# Notebook: a three-helix minibinder on the acidic and aromatic face of a DUF4375 protein

## The starting design and how it sits

The target was a DUF4375 domain-containing protein from Gammaproteobacteria; the sequence used may be one domain of it.

Target sequence: MSIDIDSILDKGLSQEENLTDVEWPVFVLAYFESIADMEGWDHFFTYSMNWYSAMYDLLRRASDFNSLRILQDYKNHFSQLGVEFTAQAIDNYLTEASDDYFTNCPDWRDKFNDYSEQRWELVSEYYKSIGVELKT

The binder was a 90-residue minibinder.

Starting design: MSEEVLEAVKELLDAVEKYIDEIDMDERVANFLKELHRKYPNKKVSMIILSFLDSFLRYRARRVKDPEKKKVVEELLKRTQELMEEVEKQ

The two are predicted to dock like this:
């Protein structure tokens, strides 16, 4: 079985109901690296939080510990501010956040993007182990 | 999605581009949203676009000091929110 990542992104954005369970985590990860990268992580976690677990579970199965660490650091960032890791709590906090907050935020996106090539190698190895070929 | 609602989203994105300096948006983001709408003219992507504009314009409305710029931000925000209601009904 062979899956093209760009085709999965297109399918998820045009006909989400046609994504299989195997394809769904790939769609979320591709979305995260493209749309969420452009619009900002804060937007993803306030509007698409319910997709996060699919991506996180894929990265865990692929043993992508570098990506998982960065995502956990992002979550812990809110924990240290006393903000529950839910879409509503994050949205409430960001609505009231000062300009200093946004100026001083760590570079979560840049750090995550540094691992993109390694990430897809690990994800591709995982899918190969279950009989699926990912094409970039 | 009705053609009328899709055209309204496109008109909003054209207005965002026209007033890009007033709302202080990165031109690359505005262009990305226009391409996203062109490529995926559907409810899901329209809501992705509109939810981003809602968040962005709410943030700008709190920050902008110039009354003329503030008026532009608030008008675009109102239109964004109206379209979100229309798209949700589709």
């Amino acid at each position: 079985m062979s899956i093209d990542i760009d085709s999965i992104l297109d399918k998820g954005l045009s006909q989400e109901e046609n994504l299989t369970d195997v394809e769904w985590p790939v769609f979320v990860l591709a979305y995260f690296e493209s749309i969420a990268d452009m619009e900002g992580w804060d937007h993803f976690f306030t509007y698409s939080m319910n997709w996060y677990s699919a991506m996180y579970d894929l990265l865990r199965r692929a043993s992508d510990f570098n990506s998982l660490r960065i995502l956990q650091d992002y979550k812990n960032h809110f924990s240290q501010l006393g903000v529950e890791f839910t879409a509503q709590a994050i949205d409430n906090y960001l609505t009231e956040a000062s300009d200093d907050y946004f100026t001083n935020c760590p570079d979560w996106r840049d750090k995550f993007n540094d691992y993109s090539e390694q990430r897809w190698e690990l994800v591709s190895e995982y899918y190969k182990s279950i009989g699926v070929e990912l094409k970039t | 999605m009705s053609e009328e609602v899709l055209e309204a989203v496109k008109e909003l994105l054209d207005a965002v581009e026209k007033y890009i300096d007033e709302i202080d948006m990165d031109e690359r983001v505005a262009n990305f949203l226009k391409e996203l709408h062109r490529k995926y003219p559907n409810k899901k992507v329209s809501m992705i676009i509109l939810s981003f504009l809602d968040s962005f314009l709410r943030y700008r409305a709190r920050r902008v000091k110039d009354p003329e710029k503030k008026k532009v931000v608030e008008e675009l925000l109102k239109r964004t929110q109206e379209l979100m209601e229309e798209v949700e009904k589709q």

Everything here is computed, not measured: the complexes were modelled, and each mutant was judged by how favorable its modelled interface looked.

The starting design used its second and third helices and the loop between them. On helix 2, binder Phe32 and Leu36 lay against target Ile35, with Phe32 also reaching Met38, while binder Lys39 formed a salt bridge with target Asp10. In the loop, binder Tyr40 and Asn42 met the target stretch from Asp10 to Ser14. Helix 3 ran on from there: Lys44 paired with target Glu16, Val45 touched Leu13, Ile48 met Tyr31, and Ser51 and Phe52 sat near His43. At its far end, binder Tyr59, Arg62 and Arg63 reached target Thr95, Ala97, Asp99 and Phe102. The target surface is thus mixed, with greasy and aromatic patches bordered by acidic residues.

## The loop tyrosine and the helix 2 phenylalanine

The first mutant was Y40H. Binder Tyr40, in the loop, hydrogen-bonded to target Asp10 and packed against Asp10, Leu13 and Ser14. The mutation reduced predicted binding, and the starting design remained the incumbent. His40 still lay against Asp10 and Leu13, but its hydrogen bond went to Ser14 instead. Losing the polar link to Asp10 probably hurt.

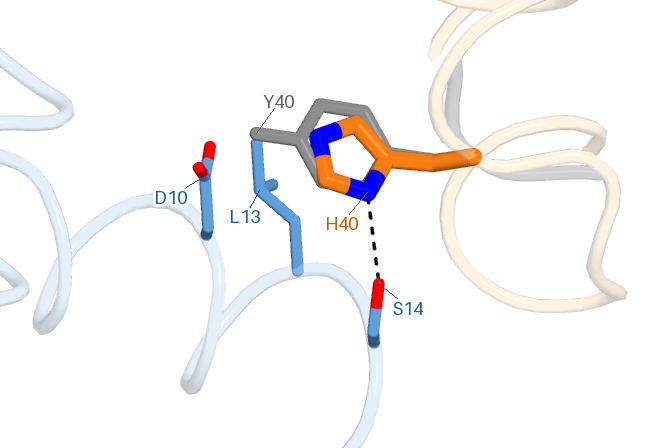
Close-up of Y40H, with the old side chain in gray, the new one in orange and target residues Asp10, Leu13 and Ser14 in blue. Here and below, any dashes link polar atoms that lie close in one sampled model; a bond that most other predictions lack is treated as absent in the text.

Next came F32Y on helix 2, where binder Phe32 packed against target Ile35 and Met38. This mutant was predicted to bind more weakly and was dropped. Tyr32 kept both contacts, so the contacts alone don't explain the loss. A likely cause is the added hydroxyl, a polar group placed against two greasy side chains.

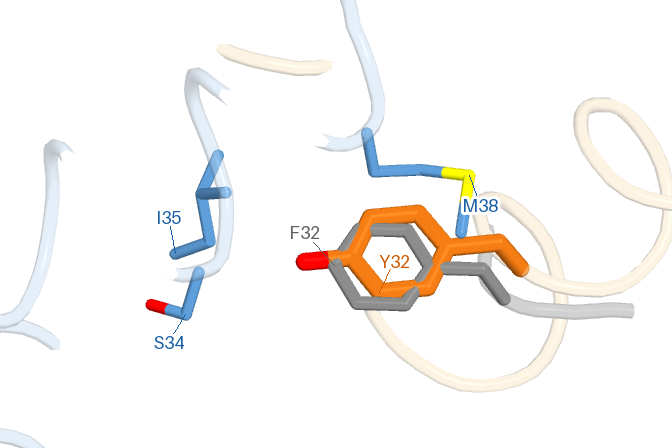
Close-up of F32Y beside target residues Ser34, Ile35 and Met38.

## The middle of helix 3, and helix 2 beside it

S51V changed a residue midway along helix 3. Binder Ser51 hydrogen-bonded to target His43 and packed on Tyr47. Predicted affinity rose, and S51V became the incumbent. Val51 kept the Tyr47 contact but gave up the hydrogen bond, and binder Lys44 no longer touched Trp51. The gain therefore came despite fewer listed contacts; perhaps the larger side chain covers Tyr47 better than serine did.

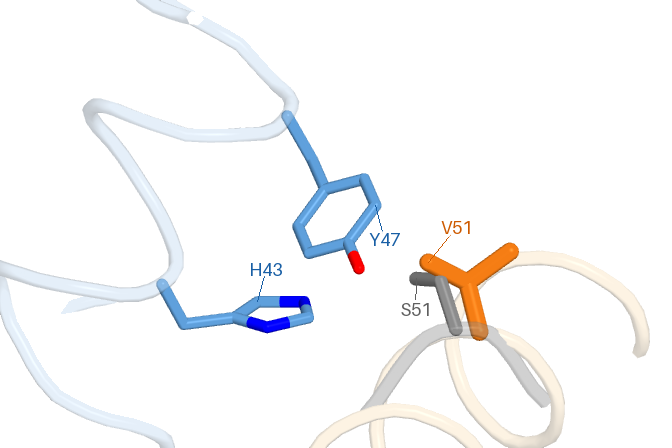
Close-up of S51V with target residues His43 and Tyr47.

F32Y was then tested again, this time on the S51V background. Phe32 still packed on target Ile35 and Met38. Predicted affinity fell sharply, and the incumbent stayed. Tyr32 again held both contacts, while neighboring binder Leu36 lost its touch on Ile35. The same inference applies: a hydroxyl suits this greasy patch poorly.

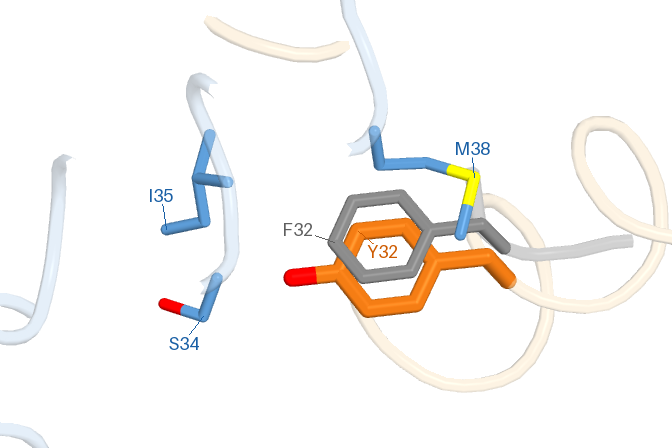
Close-up of F32Y in the S51V background, with target residues Ser34, Ile35 and Met38.

I48P altered helix 3 one turn before position 51, where binder Ile48 packed on target Tyr31. The mutant was predicted to bind far more weakly and was set aside. The modelled pose was too uncertain for its contacts to be read. Proline disrupts the regular hydrogen bonding of a helix, so the damage was probably to the binder's own shape as much as to the contact with Tyr31.

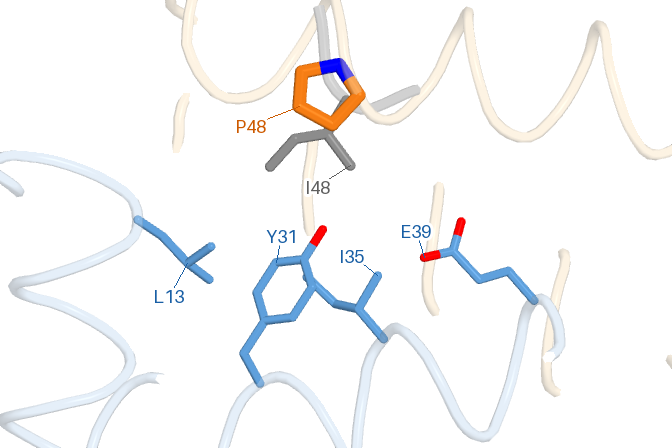
Close-up of I48P with target residues Leu13, Tyr31, Ile35 and Glu39.

R28Y fell near the start of helix 2, where binder Arg28 made only a marginal contact with target Met38. Predicted binding was reduced, and the mutation was not kept. Tyr28 did pack on Met38, but binder Lys44 lost its contact with Leu13, some distance away. The contacts give no clear reason for the result; they show only that more contact at one position need not help overall.

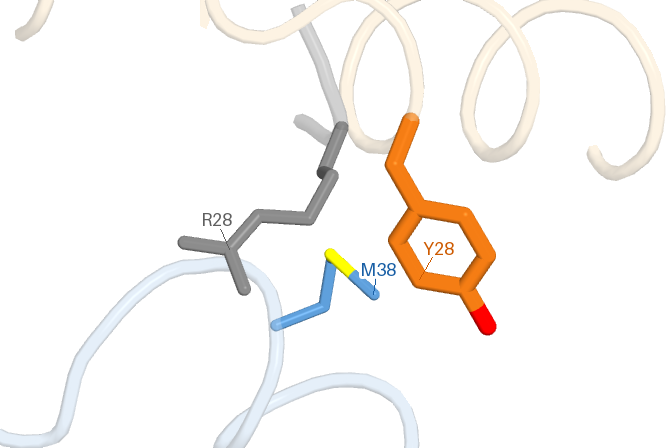
Close-up of R28Y next to target residue Met38.

## Back to the loop, and along both helices

Y40F returned to the loop tyrosine, which in the incumbent hydrogen-bonded to target Asp10 and packed on Asp10 and Leu13. The mutation removes only the hydroxyl. A large drop in predicted affinity followed, and the incumbent held. No dependable pose emerged, so the new contacts are unknown. Phenylalanine cannot make the side-chain hydrogen bond to Asp10, which is the likeliest cost and agrees with the result for histidine here.

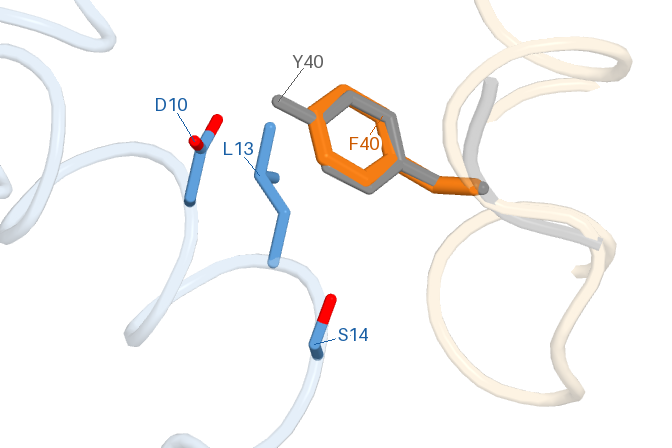
Close-up of Y40F, laid onto the earlier design's pose, with target residues Asp10, Leu13 and Ser14.

F52R replaced an aromatic residue on helix 3. Binder Phe52 packed against target Glu39 and His43. The mutant was predicted to bind much more weakly and was discarded. Its placement could not be modelled with confidence. Arginine's charge might have been drawn to Glu39, but any such attraction evidently did not make up for the lost aromatic ring.

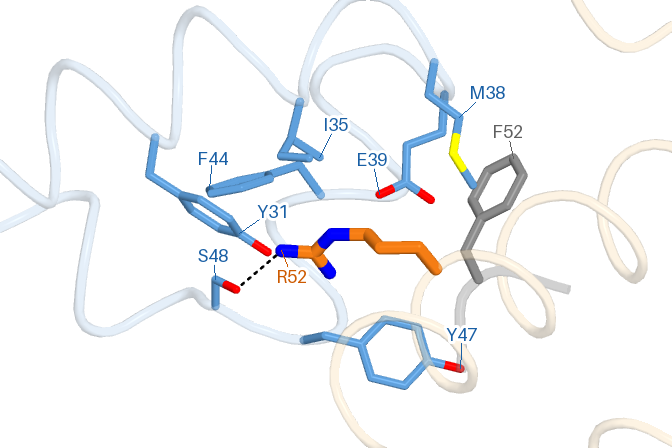
Close-up of F52R among target residues Tyr31, Ile35, Met38, Glu39, Phe44, Tyr47 and Ser48.

K44R kept the positive charge at the start of helix 3. Binder Lys44 formed a salt bridge with target Glu16 and packed on Gly12, Leu13 and Glu16. Predicted affinity fell, leaving the incumbent in place. Arg44 hydrogen-bonded to the backbone of Gly12 and packed on Gln15, while its own backbone hydrogen-bonded to Gln15. Nearby, binder Tyr40 packed on Ser14 and Asn42 hydrogen-bonded to that residue's backbone, but Val29 lost Met38. The bulkier arginine seems to have settled away from Glu16, giving up the charge pairing.

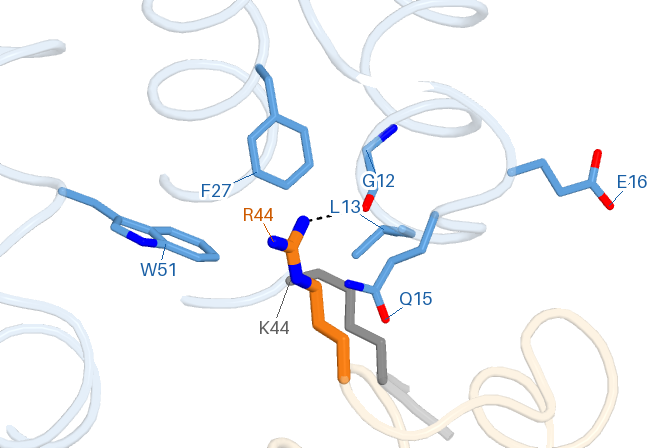
Close-up of K44R with target residues Gly12, Leu13, Gln15, Glu16, Phe27 and Trp51.

K39L sat at the end of helix 2. Binder Lys39 had paired with target Asp10 in the starting design, but in the incumbent it only grazed that residue. The change cost a great deal of predicted affinity and was rejected. The model offered no reliable pose. Removing a positive charge near an acidic residue is a plausible penalty, though so slight a contact does not account for so large a drop.

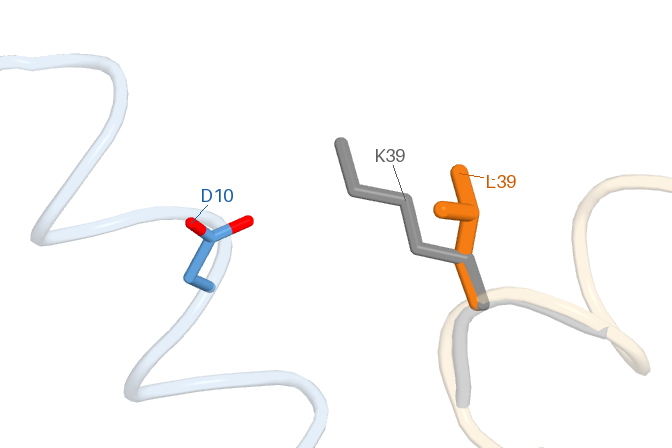
Close-up of K39L, laid onto the earlier design's pose, with target residue Asp10.

## Position 51 again, and the greasy side of helix 2

V51N revisited helix 3, where binder Val51 packed on target Tyr47. The mutant was predicted to bind more tightly and became the new incumbent. Asn51 still packed on Tyr47 and made no hydrogen bond of its own to the target. Around it, binder Asp54 gained a hydrogen bond to Tyr47, Ser55 gained one to His43, and Tyr40 packed on Ser14. Farther along, Tyr59 lost Phe102 and Arg62 lost its hydrogen bond to the backbone of Thr95. Asparagine is close to valine in size but polar, which may suit this mixed surface better.

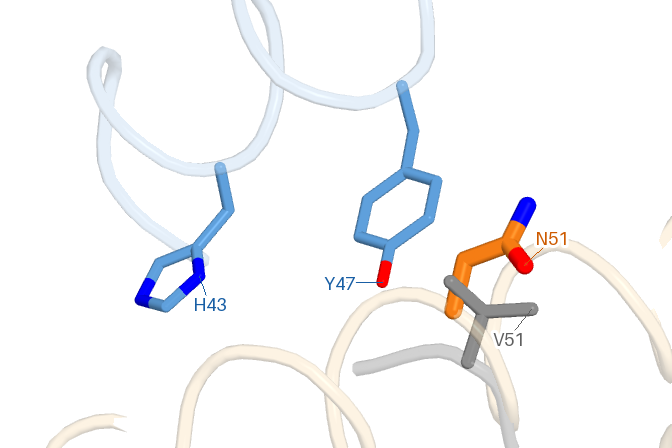
Close-up of V51N with target residues His43 and Tyr47.

L36W enlarged a helix 2 side chain that packed on target Ile35. Predicted binding was greatly reduced, and Leu36 was retained. No trustworthy pose was available. Tryptophan is also greasy, so bulk is the likelier problem: there may be no room for it between helix and target.

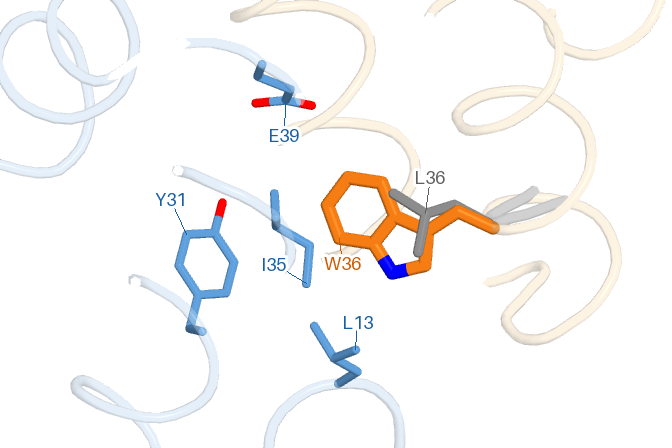
Close-up of L36W, laid onto the earlier design's pose, with target residues Leu13, Tyr31, Ile35 and Glu39.

## The charged ends of helix 3

R63M targeted the far end of helix 3. Binder Arg63 formed a salt bridge with target Asp99 and packed on Asp99 and Phe102. The mutant was predicted to bind more weakly, so the incumbent stood. Met63 touched only Asp99. Binder Tyr59 picked up a hydrogen bond to Asp99 and packed on Phe102, and Ser55 hydrogen-bonded to Tyr47 as Asp54 lost its bond there. Lys44 also lost its packing on Gly12 and Glu16. The missing charge pairing with Asp99 is the simplest explanation.

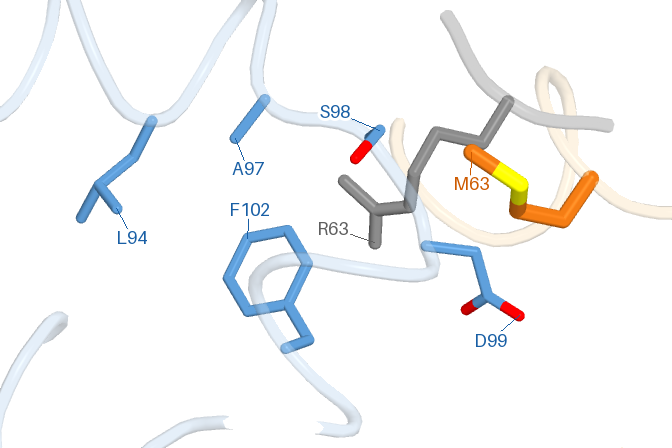
Close-up of R63M with target residues Leu94, Ala97, Ser98, Asp99 and Phe102.

K44F went back to the near end of the helix, where Lys44 paired with target Glu16 and packed on Gly12, Leu13 and Glu16. Predicted affinity dropped steeply, and lysine stayed. Phe44 packed on Glu16, Phe27, Tyr31 and Trp51, a richer aromatic setting. Binder Asn42 gained a hydrogen bond to the backbone of Ser14, and Tyr59 gained Phe102. Yet Asp54, Ser55 and Arg58 all lost contacts with Tyr47. As with arginine, the salt bridge to Glu16 was gone, which probably mattered.

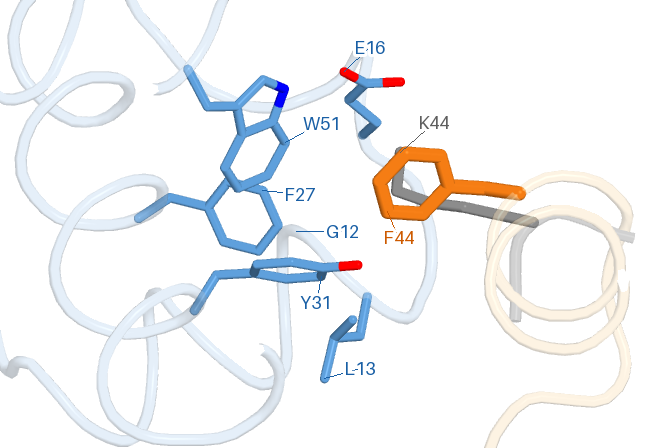
Close-up of K44F with target residues Gly12, Leu13, Glu16, Phe27, Tyr31 and Trp51.

N51F put an aromatic ring where binder Asn51 packed on target Tyr47. The mutant was predicted to bind far more weakly and was not carried forward. Phe51 still packed on Tyr47. Binder Tyr59 gained contacts with Asp99 and Phe102 but lost its hydrogen bond to Thr46; Arg62 regained the backbone of Thr95, while Val29 lost Met38 and Lys44 lost Leu13. The larger ring may have crowded this spot, where medium-sized side chains had fared better.

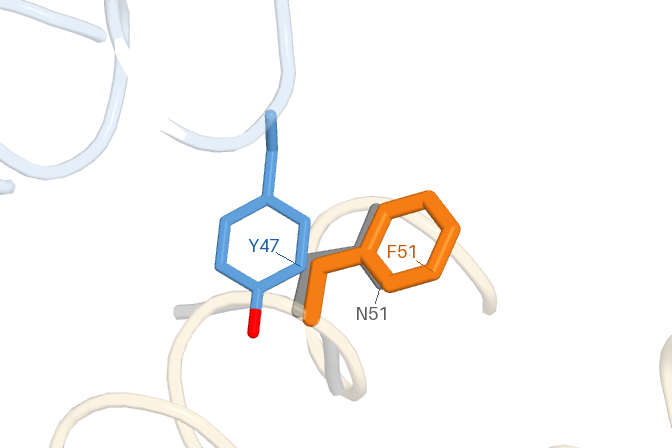
Close-up of N51F beside target residue Tyr47.

L33K changed a helix 2 residue, Leu33, that had only a fleeting contact with target Glu39. Predicted affinity fell heavily, and the incumbent was unchanged. The pose was not reliable enough to interpret. Opposite charges might have favored lysine near Glu39, so the loss more likely reflects the cost of putting a charge where a greasy side chain had been.

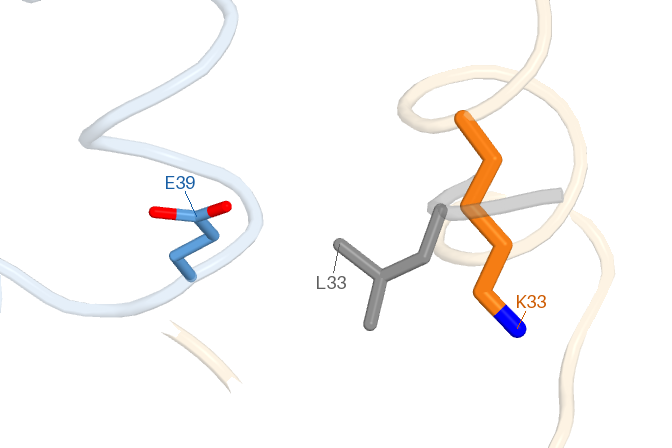
Close-up of L33K, laid onto the earlier design's pose, with target residue Glu39.

Y59R lay toward the far end of helix 3. Binder Tyr59 packed on target His43, Leu94 and Thr95 and hydrogen-bonded to Thr46 and Asp91. Predicted binding improved, and Y59R became the incumbent. Arg59 kept the hydrogen bond to Thr46 and the packing on Leu94 and Thr95, gave up His43, and formed a salt bridge with Asp91. Positive charge facing that acidic residue is the probable benefit.

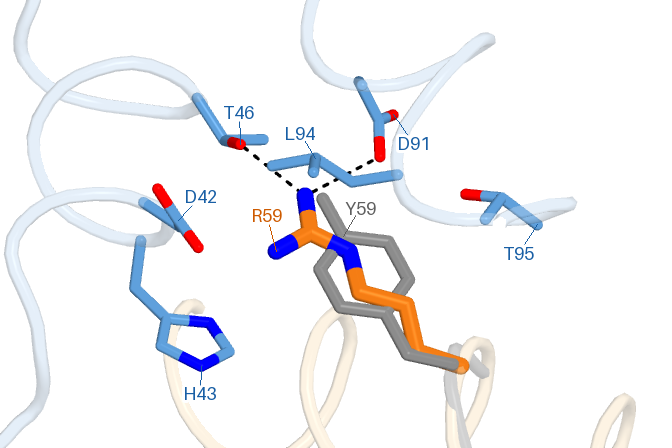
Close-up of Y59R with target residues Asp42, His43, Thr46, Asp91, Leu94 and Thr95.

D54E lengthened an acidic side chain on helix 3, where binder Asp54 hydrogen-bonded to target Tyr47. Predicted affinity was essentially unchanged, and the incumbent kept its aspartate. Glu54 made the same hydrogen bond, although binder Ser55 and Arg58 lost contacts with Tyr47. Both side chains carry the same acidic group, which fits the near-equal result.

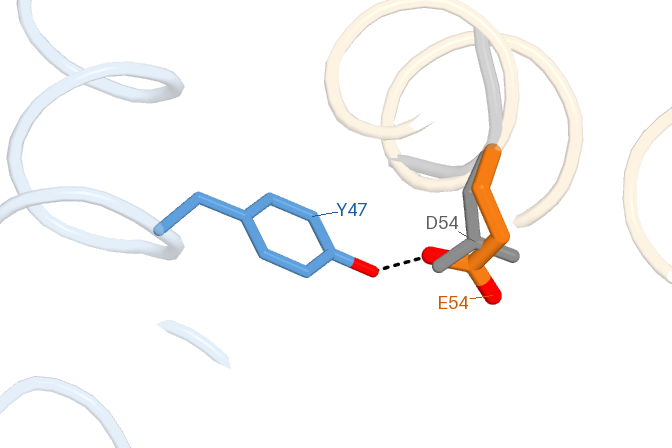
Close-up of D54E with target residue Tyr47.

## The design that came out on top

The overall best was the Y59R mutant, which differs from the starting design by S51N plus Y59R. Its predicted affinity is far better than the start's, and its modelled interface is a confident one.

Best design: MSEEVLEAVKELLDAVEKYIDEIDMDERVANFLKELHRKYPNKKVSMIILNFLDSFLRRRARRVKDPEKKKVVEELLKRTQELMEEVEKQ

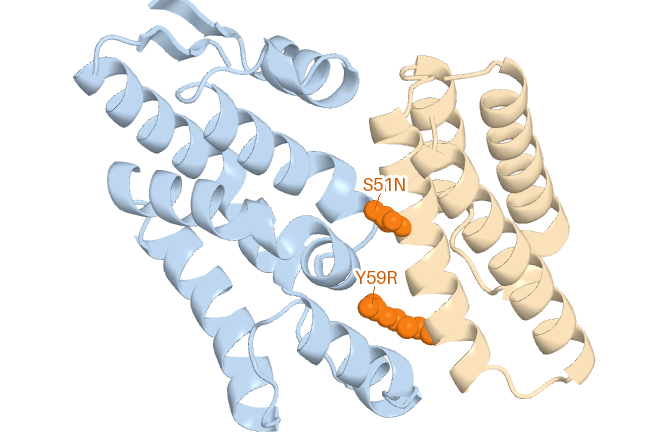
The whole final complex, with the target in pale blue, the binder in pale orange and the side chains that differ from the start as orange spheres.

## What this target wants from a binder

The predictions favor a greasy helix 2 face against target Ile35 and Met38. Phenylalanine at 32 outdid tyrosine twice, and leucine at 36 outdid tryptophan. Leucine at 33 was also preferred to lysine, despite target Glu39 nearby.

In the loop, they favor tyrosine at 40, whose ring meets Leu13 while its hydroxyl serves Asp10; neither histidine nor phenylalanine replaced it well.

Positive charge appears valuable where it meets the target's acids: lysine at 44 for Glu16, arginine at 59 for Asp91 and arginine at 63 for Asp99. Charge alone was not enough at 44, where arginine lost the pairing. Lysine at 39 was also favored over leucine, for less certain reasons.

Beside Tyr47, a medium-sized side chain at 51 is favored, with asparagine ahead of valine, valine ahead of serine and phenylalanine far behind. An acidic residue at 54 suits the same tyrosine, and its length seems to matter little.

The predictions warn against proline at 48, within helix 3, and against trading the aromatic ring at 52 for arginine. More broadly, they disfavor polar or charged groups on the greasy patches and oversized side chains in tight spots. Added contacts, as at 28 and 44, did not guarantee a gain. Whether any of these designs truly binds remains untested.